# Shaping a minibinder for a carrier domain-containing protein

The target is a bacterial carrier domain-containing protein.

Target sequence: MSGRDRVEAEVLRVLRAAAPAARAVTPDDRLLEDLGLAPADVTRLAWDIEQALGADIPRDDLASVFTVRALIDLVDQHYDPLTAEPRHGWHM

Starting binder: MTEEERLAAELAALKMAHIIQTIHLDQALEYNRRLREEKGDNMTPEERRRYEHQQRRARETIVRIAELKGEIADVGGRLEAVRAALAAQ

A model of the two together, with the target as the first chain:
Amino acid sequence: MSGRDRVEAEVLRVLRAAAPAARAVTPDDRLLEDLGLAPADVTRLAWDIEQALGADIPRDDLASVFTVRALIDLVDQHYDPLTAEPRHGWHM
Amino acid sequence: MTEEERLAAELAALKMAHIIQTIHLDQALEYNRRLREEKGDNMTPEERRRYEHQQRRARETIVRIAELKGEIADVGGRLEAVRAALAAQ
């Protein structure tokens, strides 16, 4: 599995758990308008994604992420599959 | 776009960034608090490295929040001045 495929799978998993039940999540979905995720929600979910992947997502860049695709792109930019170590997942 | 509109948009973006950084700081501090409570002196070397990593991120976030507060004050003051000048016309 490519690093991009791992990122996509994990971001979609986290978003599907947070989105309204029975809703498909696609890369073109808008985080707020289509999934009901305010910037604060996305920030909290980014933490979960970071722990699962062992990535460090810059919060300054997160403020301009408005679609599922843009979130995947941002996470992929900061995920190195060769050095990443998944972290202990305390629920916040 | 007028100067007023540009400054208002910049201020809104800075305030959003401040909120986002505050949430991140709370998450990093809470993570480390729970790790200390669960492990205390029994952290593995890997857990210790993760704890120290999150402490570094928290310190960086504190610095970033201080910078954002300064930028918000600066842009907010410039916006107030533009609005005062427009009201005097």
């Amino acid at each position: 599995m490519s690093g991009r495929d791992r990122v996509e799978a994990e971001v979609l998993r986290v978003l599907r758990a947070a989105a309204p039940a029975a809703r498909a999540v696609t890369p073109d979905d808008r985080l707020l308008e289509d999934l009901g995720l305010a910037p604060a929600d996305v920030t909290r979910l980014a933490w979960d994604i970071e722990q699962a992947l062992g990535a460090d997502i810059p919060r300054d860049d997160l403020a301009s992420v408005f679609t599922v695709r843009a979130l995947i792109d941002l996470v992929d930019q900061h995920y190195d599959p060769l050095t990443a170590e998944p972290r202990h997942g305390w629920h916040m | 776009m007028t100067e007023e509109e540009r400054l208002a948009a910049e201020l809104a973006a800075l305030k959003m960034a401040h909120i986002i950084q505050t949430i991140h700081l709370d998450q990093a501090l809470e993570y480390n608090r729970r790790l200390r409570e669960e492990k205390g002196d029994n952290m593995t070397p890997e857990e210790r490295r993760r704890y120290e990593h999150q402490q570094r991120r928290a310190r960086e976030t504190i610095v970033r929040i201080a910078e954002l507060k300064g930028e918000i004050a600066d842009v907010g003051g410039r916006l107030e001045a533009v609005r005062a000048a427009l009201a005097a016309q």

Every structure and binding effect here is computed rather than measured.

## The surface around target L62 and A63

Q: Relative to the starting design, is the I20F variant predicted to be a tighter or a looser binder?

A: Tighter. On the binder's first helix, I20 lies against target R59 and A63. Phenylalanine keeps A63 and reaches P39, V42 and L62, so its larger ring probably covers this nonpolar patch more fully. This variant becomes the working design.

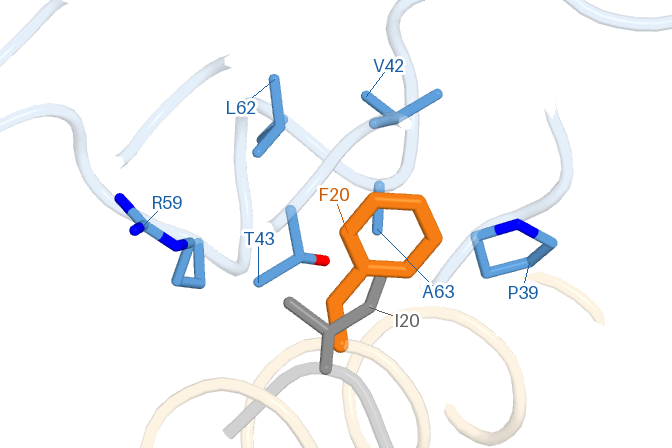
I20F near target P39, V42, L62 and A63, with the old side chain gray, the new one orange and target residues blue. Dashes in these pictures mark polar contacts in a single prediction; only those that persist from model to model count as bonds in the text.

Q: What is the net effect on binding when the working design takes F20I, Q21H and Q27F?

A: A predicted net loss. Isoleucine gives up target P39 and V42. H21 still hydrogen-bonds to target D60, while F27 trades target M92 for R44. Undoing the ring at 20 plausibly contributes, though the mutations are not separated.

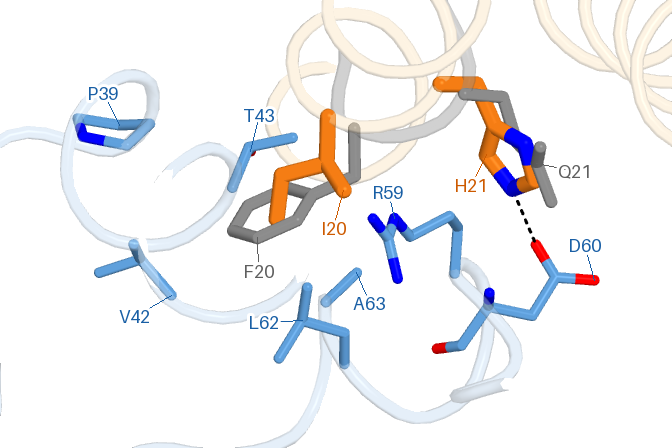
F20I and Q21H near target P39, V42, R59 and D60.

Q: Does Y31F improve predicted binding, or is it a liability?

A: Neither; it is about neutral. Both rings rest against target W47, W90 and M92, suggesting that the tyrosine hydroxyl adds little here. The working design keeps Y31.

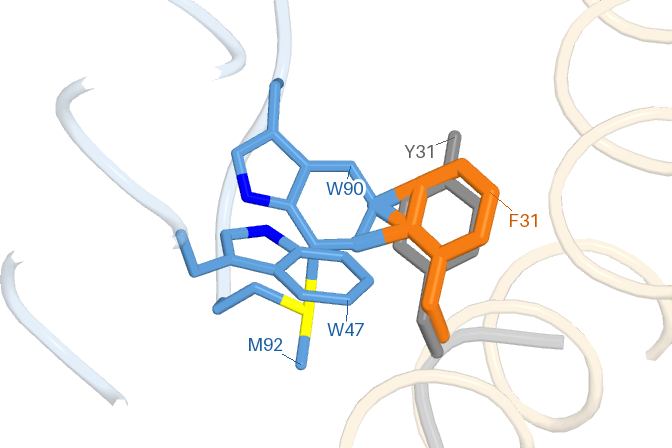
Y31F beside target W47, W90 and M92.

Q: Would M16L be a gain or a loss for binding?

A: A large predicted loss. Leucine touches target A63 just as methionine does, although binder I23 loses target P39 and binder Q27 stops resting against T43. These small shifts do not explain so large a drop. M16 stays.

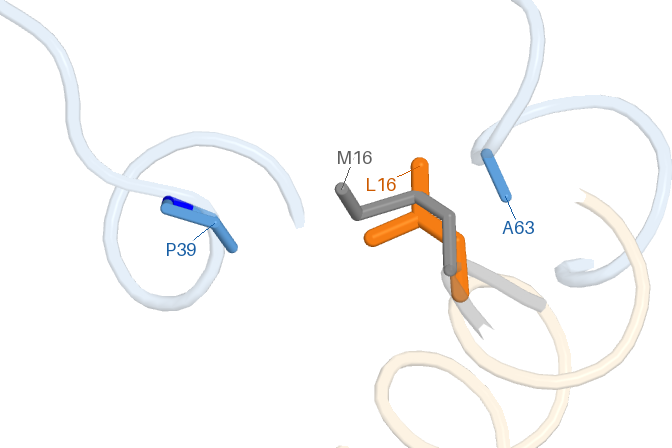
M16L beside target P39 and A63.

## Target W47 and the acidic pair E50 and D56

Q: Judge the variant with Q27M, E38D and R57M: does predicted binding drop?

A: Yes, it drops steeply. R57, on the binder's second helix, forms salt bridges with target E50 and D56 and a hydrogen bond to the backbone of target I57. Uncharged methionine makes no lasting contact. M27 loses target T43 and M92 while gaining R44, and D38 loses a faint touch on W90. The missing salt bridges are a likely cause, though not an isolated one.

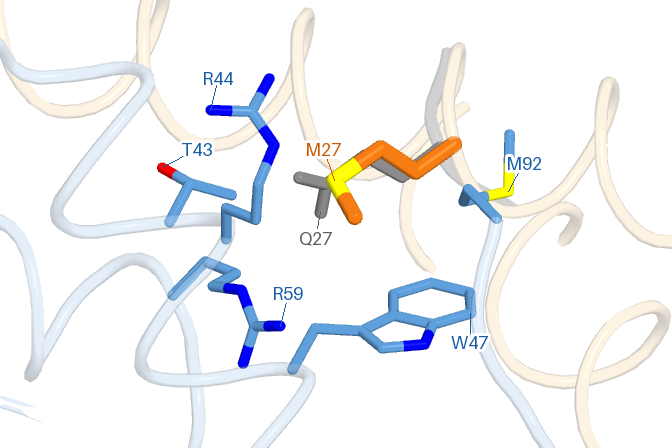
Q27M near target T43, R44, W47 and M92.

Q: Would you expect R57F to loosen the binder's hold on the target?

A: Yes, the predicted hold loosens greatly, and the variant cannot be placed reliably on the target. Here position 57 changes alone. Phenylalanine offers neither a positive charge for target E50 and D56 nor a hydrogen-bond donor for the backbone, so these polar interactions probably anchor the binder. R57 stays.

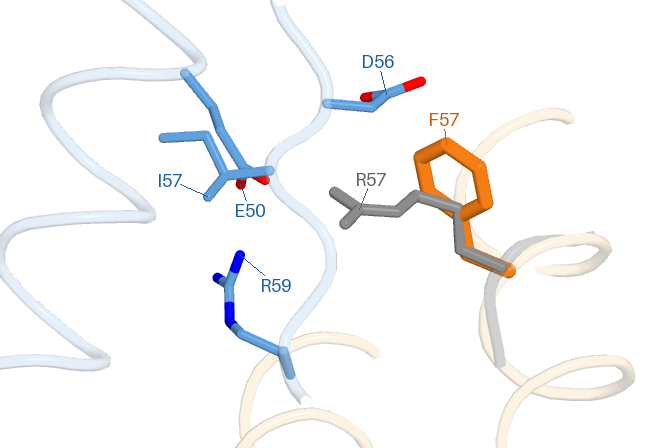
R57F laid onto the earlier design's pose, near target E50, D56 and I57.

## The target's tail, from R87 to M92

Q: Is the variant with A17I and R50T predicted to bind more tightly or more loosely than the working design?

A: More tightly. On the first helix, I17 keeps alanine's contact with target D60 and adds A63. On the second, T50 leaves target R87 but preserves the hydrogen bond to the H88 backbone, and binder E47 now meets H88. Extra nonpolar contact may help, as may removing a positive charge beside R87. Both mutations enter the working design, with the credit undivided.

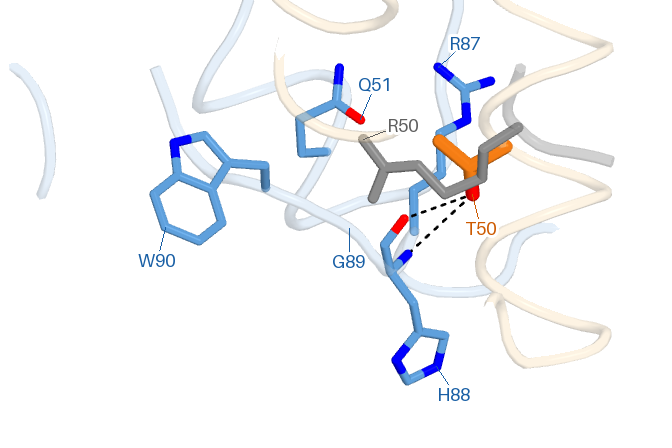
R50T near target R87, H88 and W90.

Q: What is the net effect of Y31R with R64Q?

A: A large net loss in predicted binding, with no dependable bound arrangement. In the working design, Y31 sits among target W47, G89, W90 and M92 and hydrogen-bonds to the H88 backbone, while binder R64 forms a salt bridge with target D60. The variant removes both the ring and that charge, and either could be responsible.

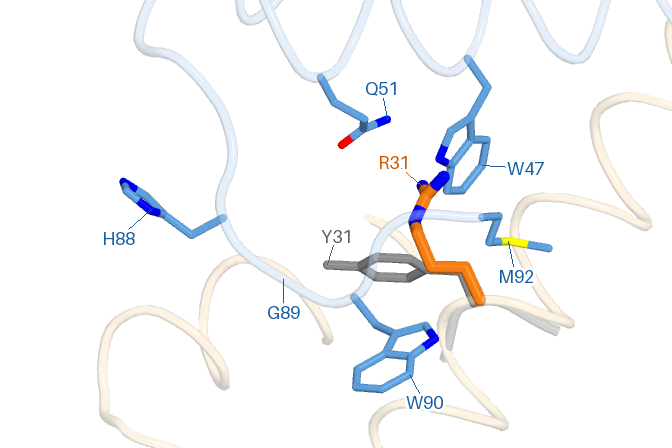
Y31R laid onto the earlier design's pose, near target W47, H88, W90 and M92.

## The middle of the binder's first helix

Q: Do F20I, Q27P and T50Q together improve binding, or are they a liability?

A: They are a serious predicted liability. I20 again misses target P39 and V42. P27 loses glutamine's hydrogen bond to target T43 and its contacts with W47 and M92, and proline may also distort the helix. Q50 exchanges the bond to the target H88 backbone for contact with R87. Any of these could contribute.

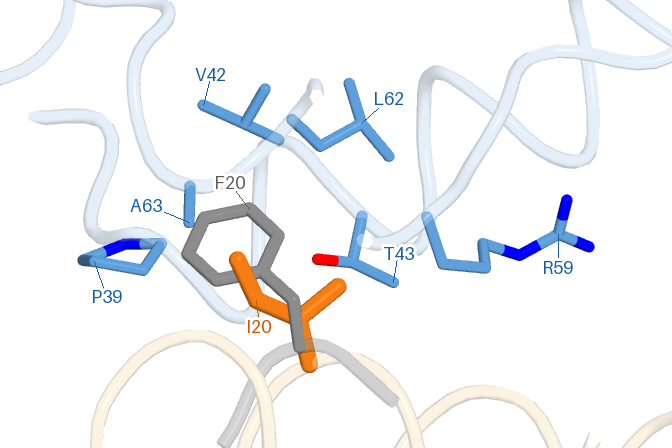
F20I near target P39, V42, L62 and A63.

Q: Would combining I23L, H24D and R57H be a gain or a loss?

A: A large predicted loss, and the binder's placement becomes uncertain. In the working design, I23 covers target P39, A40 and T43, and H24 lies against W47 and R59. Histidine at 57 is shorter than arginine and mostly uncharged, so it probably cannot sustain the salt bridges. That fits R57F, though the other mutations may add to the damage.

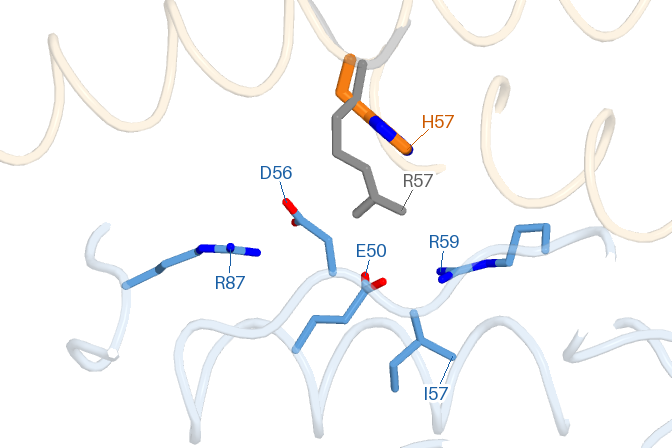
R57H laid onto the earlier design's pose, near target E50, D56 and I57.

Q: Judge the variant with I17E and Q27L: does binding drop?

A: Yes, it is predicted to fall sharply. E17 loses target A63 and brings a negative charge up to D60, which also loses its hydrogen bond with binder Q21. L27 keeps target W47 and gains R44, but gives up T43 and M92. Charge repulsion and lost hydrogen bonds are both plausible causes.

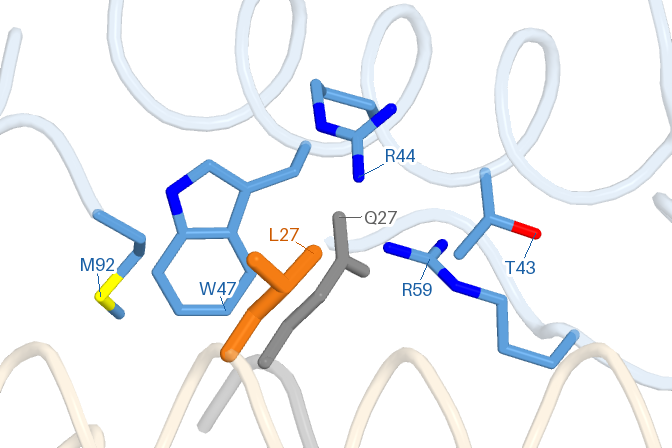
Q27L near target T43, R44, W47 and M92.

Q: Would you expect Q21E with E38R to loosen the hold?

A: Yes, it loosens greatly in the prediction. E21 still lies against target R59, but a like charge replaces its hydrogen bond to D60. Farther along the helix, R38 touches target M92 where glutamate touched W90. Again an acid sits beside D60, which suggests repulsion without excluding a cost from E38R.

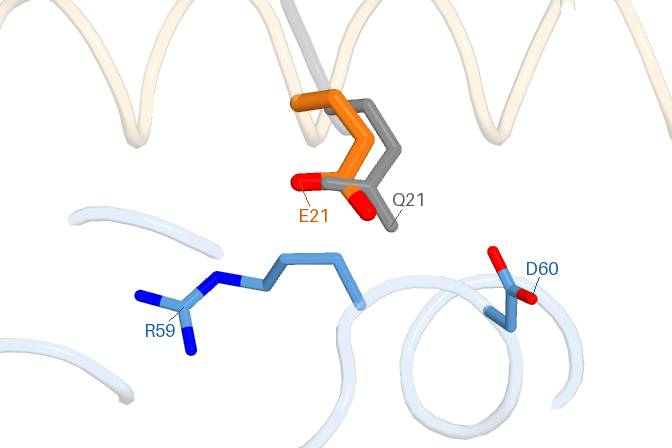
Q21E beside target R59 and D60.

Q: Is the variant with Q21N, I23T and E47A a tighter or a looser binder?

A: Neither; predicted affinity roughly matches the working design. N21 leaves target R59 but keeps the hydrogen bond to D60. T23 loses target P39 while holding A40 and T43, and binder A47 still touches target H88. Smaller side chains seem tolerable when these contacts survive. The mutations are not carried forward.

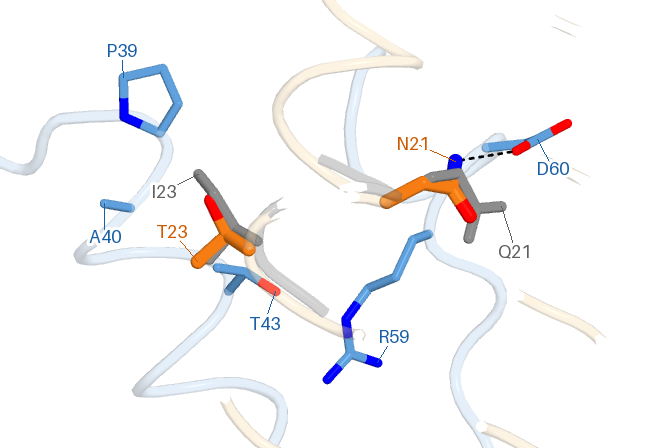
I23T and Q21N near target A40, T43, R59 and D60.

## Along the binder's first helix, from 19 to 38

Q: What is the net effect of F20E, Y31Q and L35P?

A: A large predicted net loss, with no trustworthy model of the complex. The variant swaps the ring facing target L62 and A63 for an acid and removes the ring facing W47 and W90. L35 only grazes target W90, but proline there could disrupt the helix. Each is chemically unfavorable, and their shares are unknown.

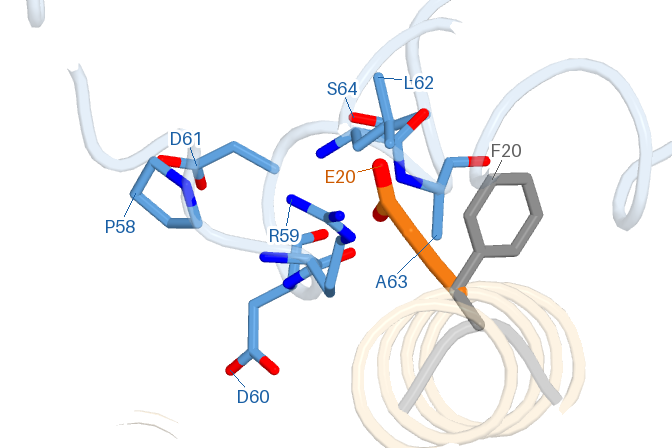
F20E laid onto the earlier design's pose, near target R59, D60, L62 and A63.

Q: Do I23V, H24N and E30R improve binding, or are they a liability?

A: They are a predicted liability. V23 keeps target T43 but loses P39 and A40, N24 keeps R59 but loses W47, and R30 no longer reaches M92. Binder R57 also loses its hydrogen bond to the target backbone. The cost may come from thinner contact all along this face.

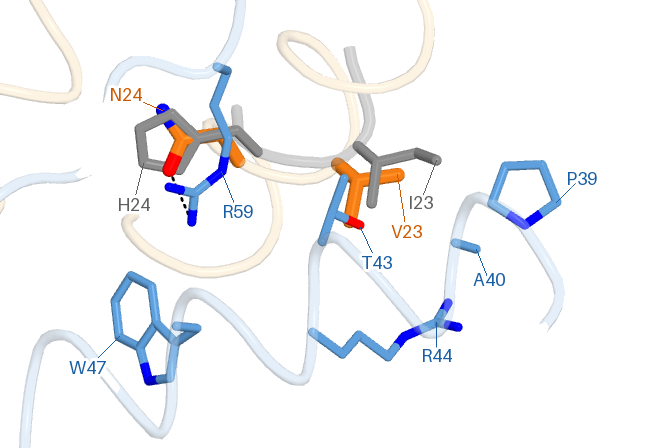
I23V and H24N near target A40, T43, W47 and R59.

Q: Would I19F, Q21H and A28D together be a gain or a loss?

A: A predicted gain. I19 only skims target P39, whereas F19 settles against A40. H21 preserves the contact with target R59 and the hydrogen bond to D60. D28 hydrogen-bonds to target W47, which alanine merely touches, and binder H24 gains a hydrogen bond to target E50. The new contacts may explain the gain, but no mutation is tested alone. All three enter the working design.

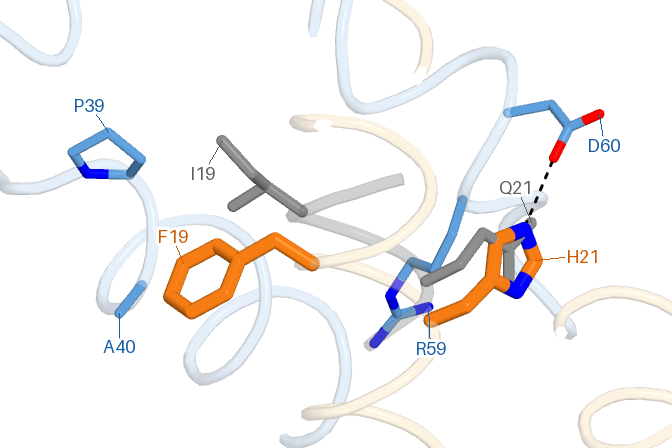
Q21H and I19F near target P39, A40, R59 and D60.

Q: Judge the variant with F20R and E38F: does binding drop?

A: Yes, predicted binding drops steeply, and no reliable placement emerges. F20 nestles among target P39, V42, T43, R59, L62 and A63. Arginine would put a positive charge into this largely nonpolar patch, close to R59. That is a likely cause, although E38F also alters a contact with target W90.

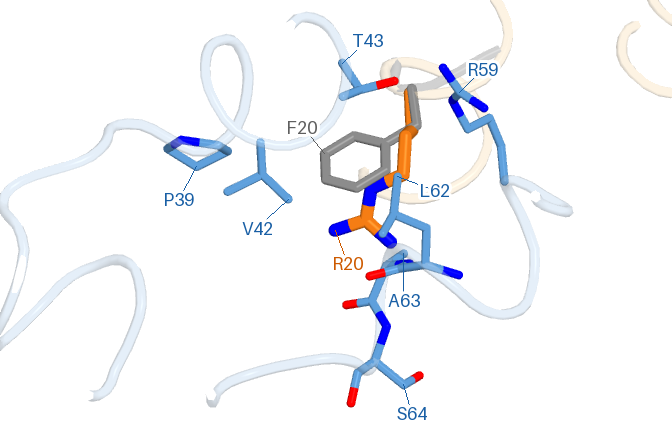
F20R laid onto the earlier design's pose, near target P39, V42, R59 and L62.

## The whole interface

The best design carries A17I, I19F, I20F, Q21H, A28D and R50T. It is predicted to bind far better than the starting design, with a confidently modelled interface.

Final binder: MTEEERLAAELAALKMIHFFHTIHLDQDLEYNRRLREEKGDNMTPEERRTYEHQQRRARETIVRIAELKGEIADVGGRLEAVRAALAAQ

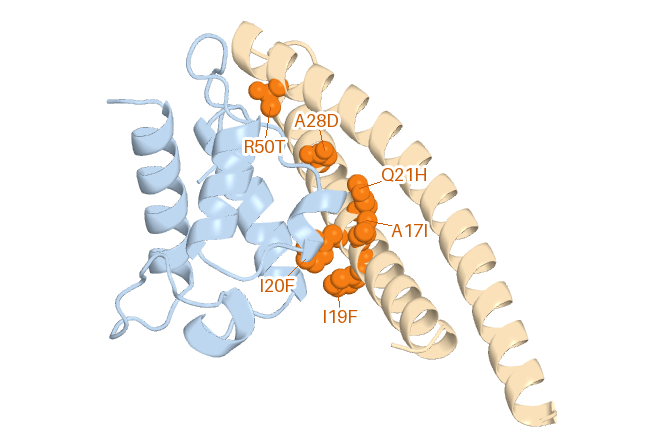
The final complex, with the target pale blue, the binder pale orange and side chains that differ from the start as orange spheres.

Q: What does this target want from a binder?

A: The predictions favor phenylalanine at binder position 20, covering target P39, V42, L62 and A63, and arginine at 57, pairing with target E50 and D56. Both preferences rest on single mutations, as does the preference for methionine over leucine at 16. At 31, tyrosine and phenylalanine serve about equally against target W47 and W90.

The other preferences come from combined mutations and are less certain. Around target D60, the predictions favor a nonpolar residue at binder position 17, a hydrogen-bond donor at 21 and the retained arginine at 64. The best design also offers F19 to target A40, H24 to target E50, D28 to W47 and T50 to R87. Glutamine seems worth keeping at 27, since every variant replacing it fares worse.

The predictions argue against a charge at binder position 20, acids at 17 or 21 beside target D60, polar replacements for the ring at 31, proline within the first helix, and giving up the arginine at 57.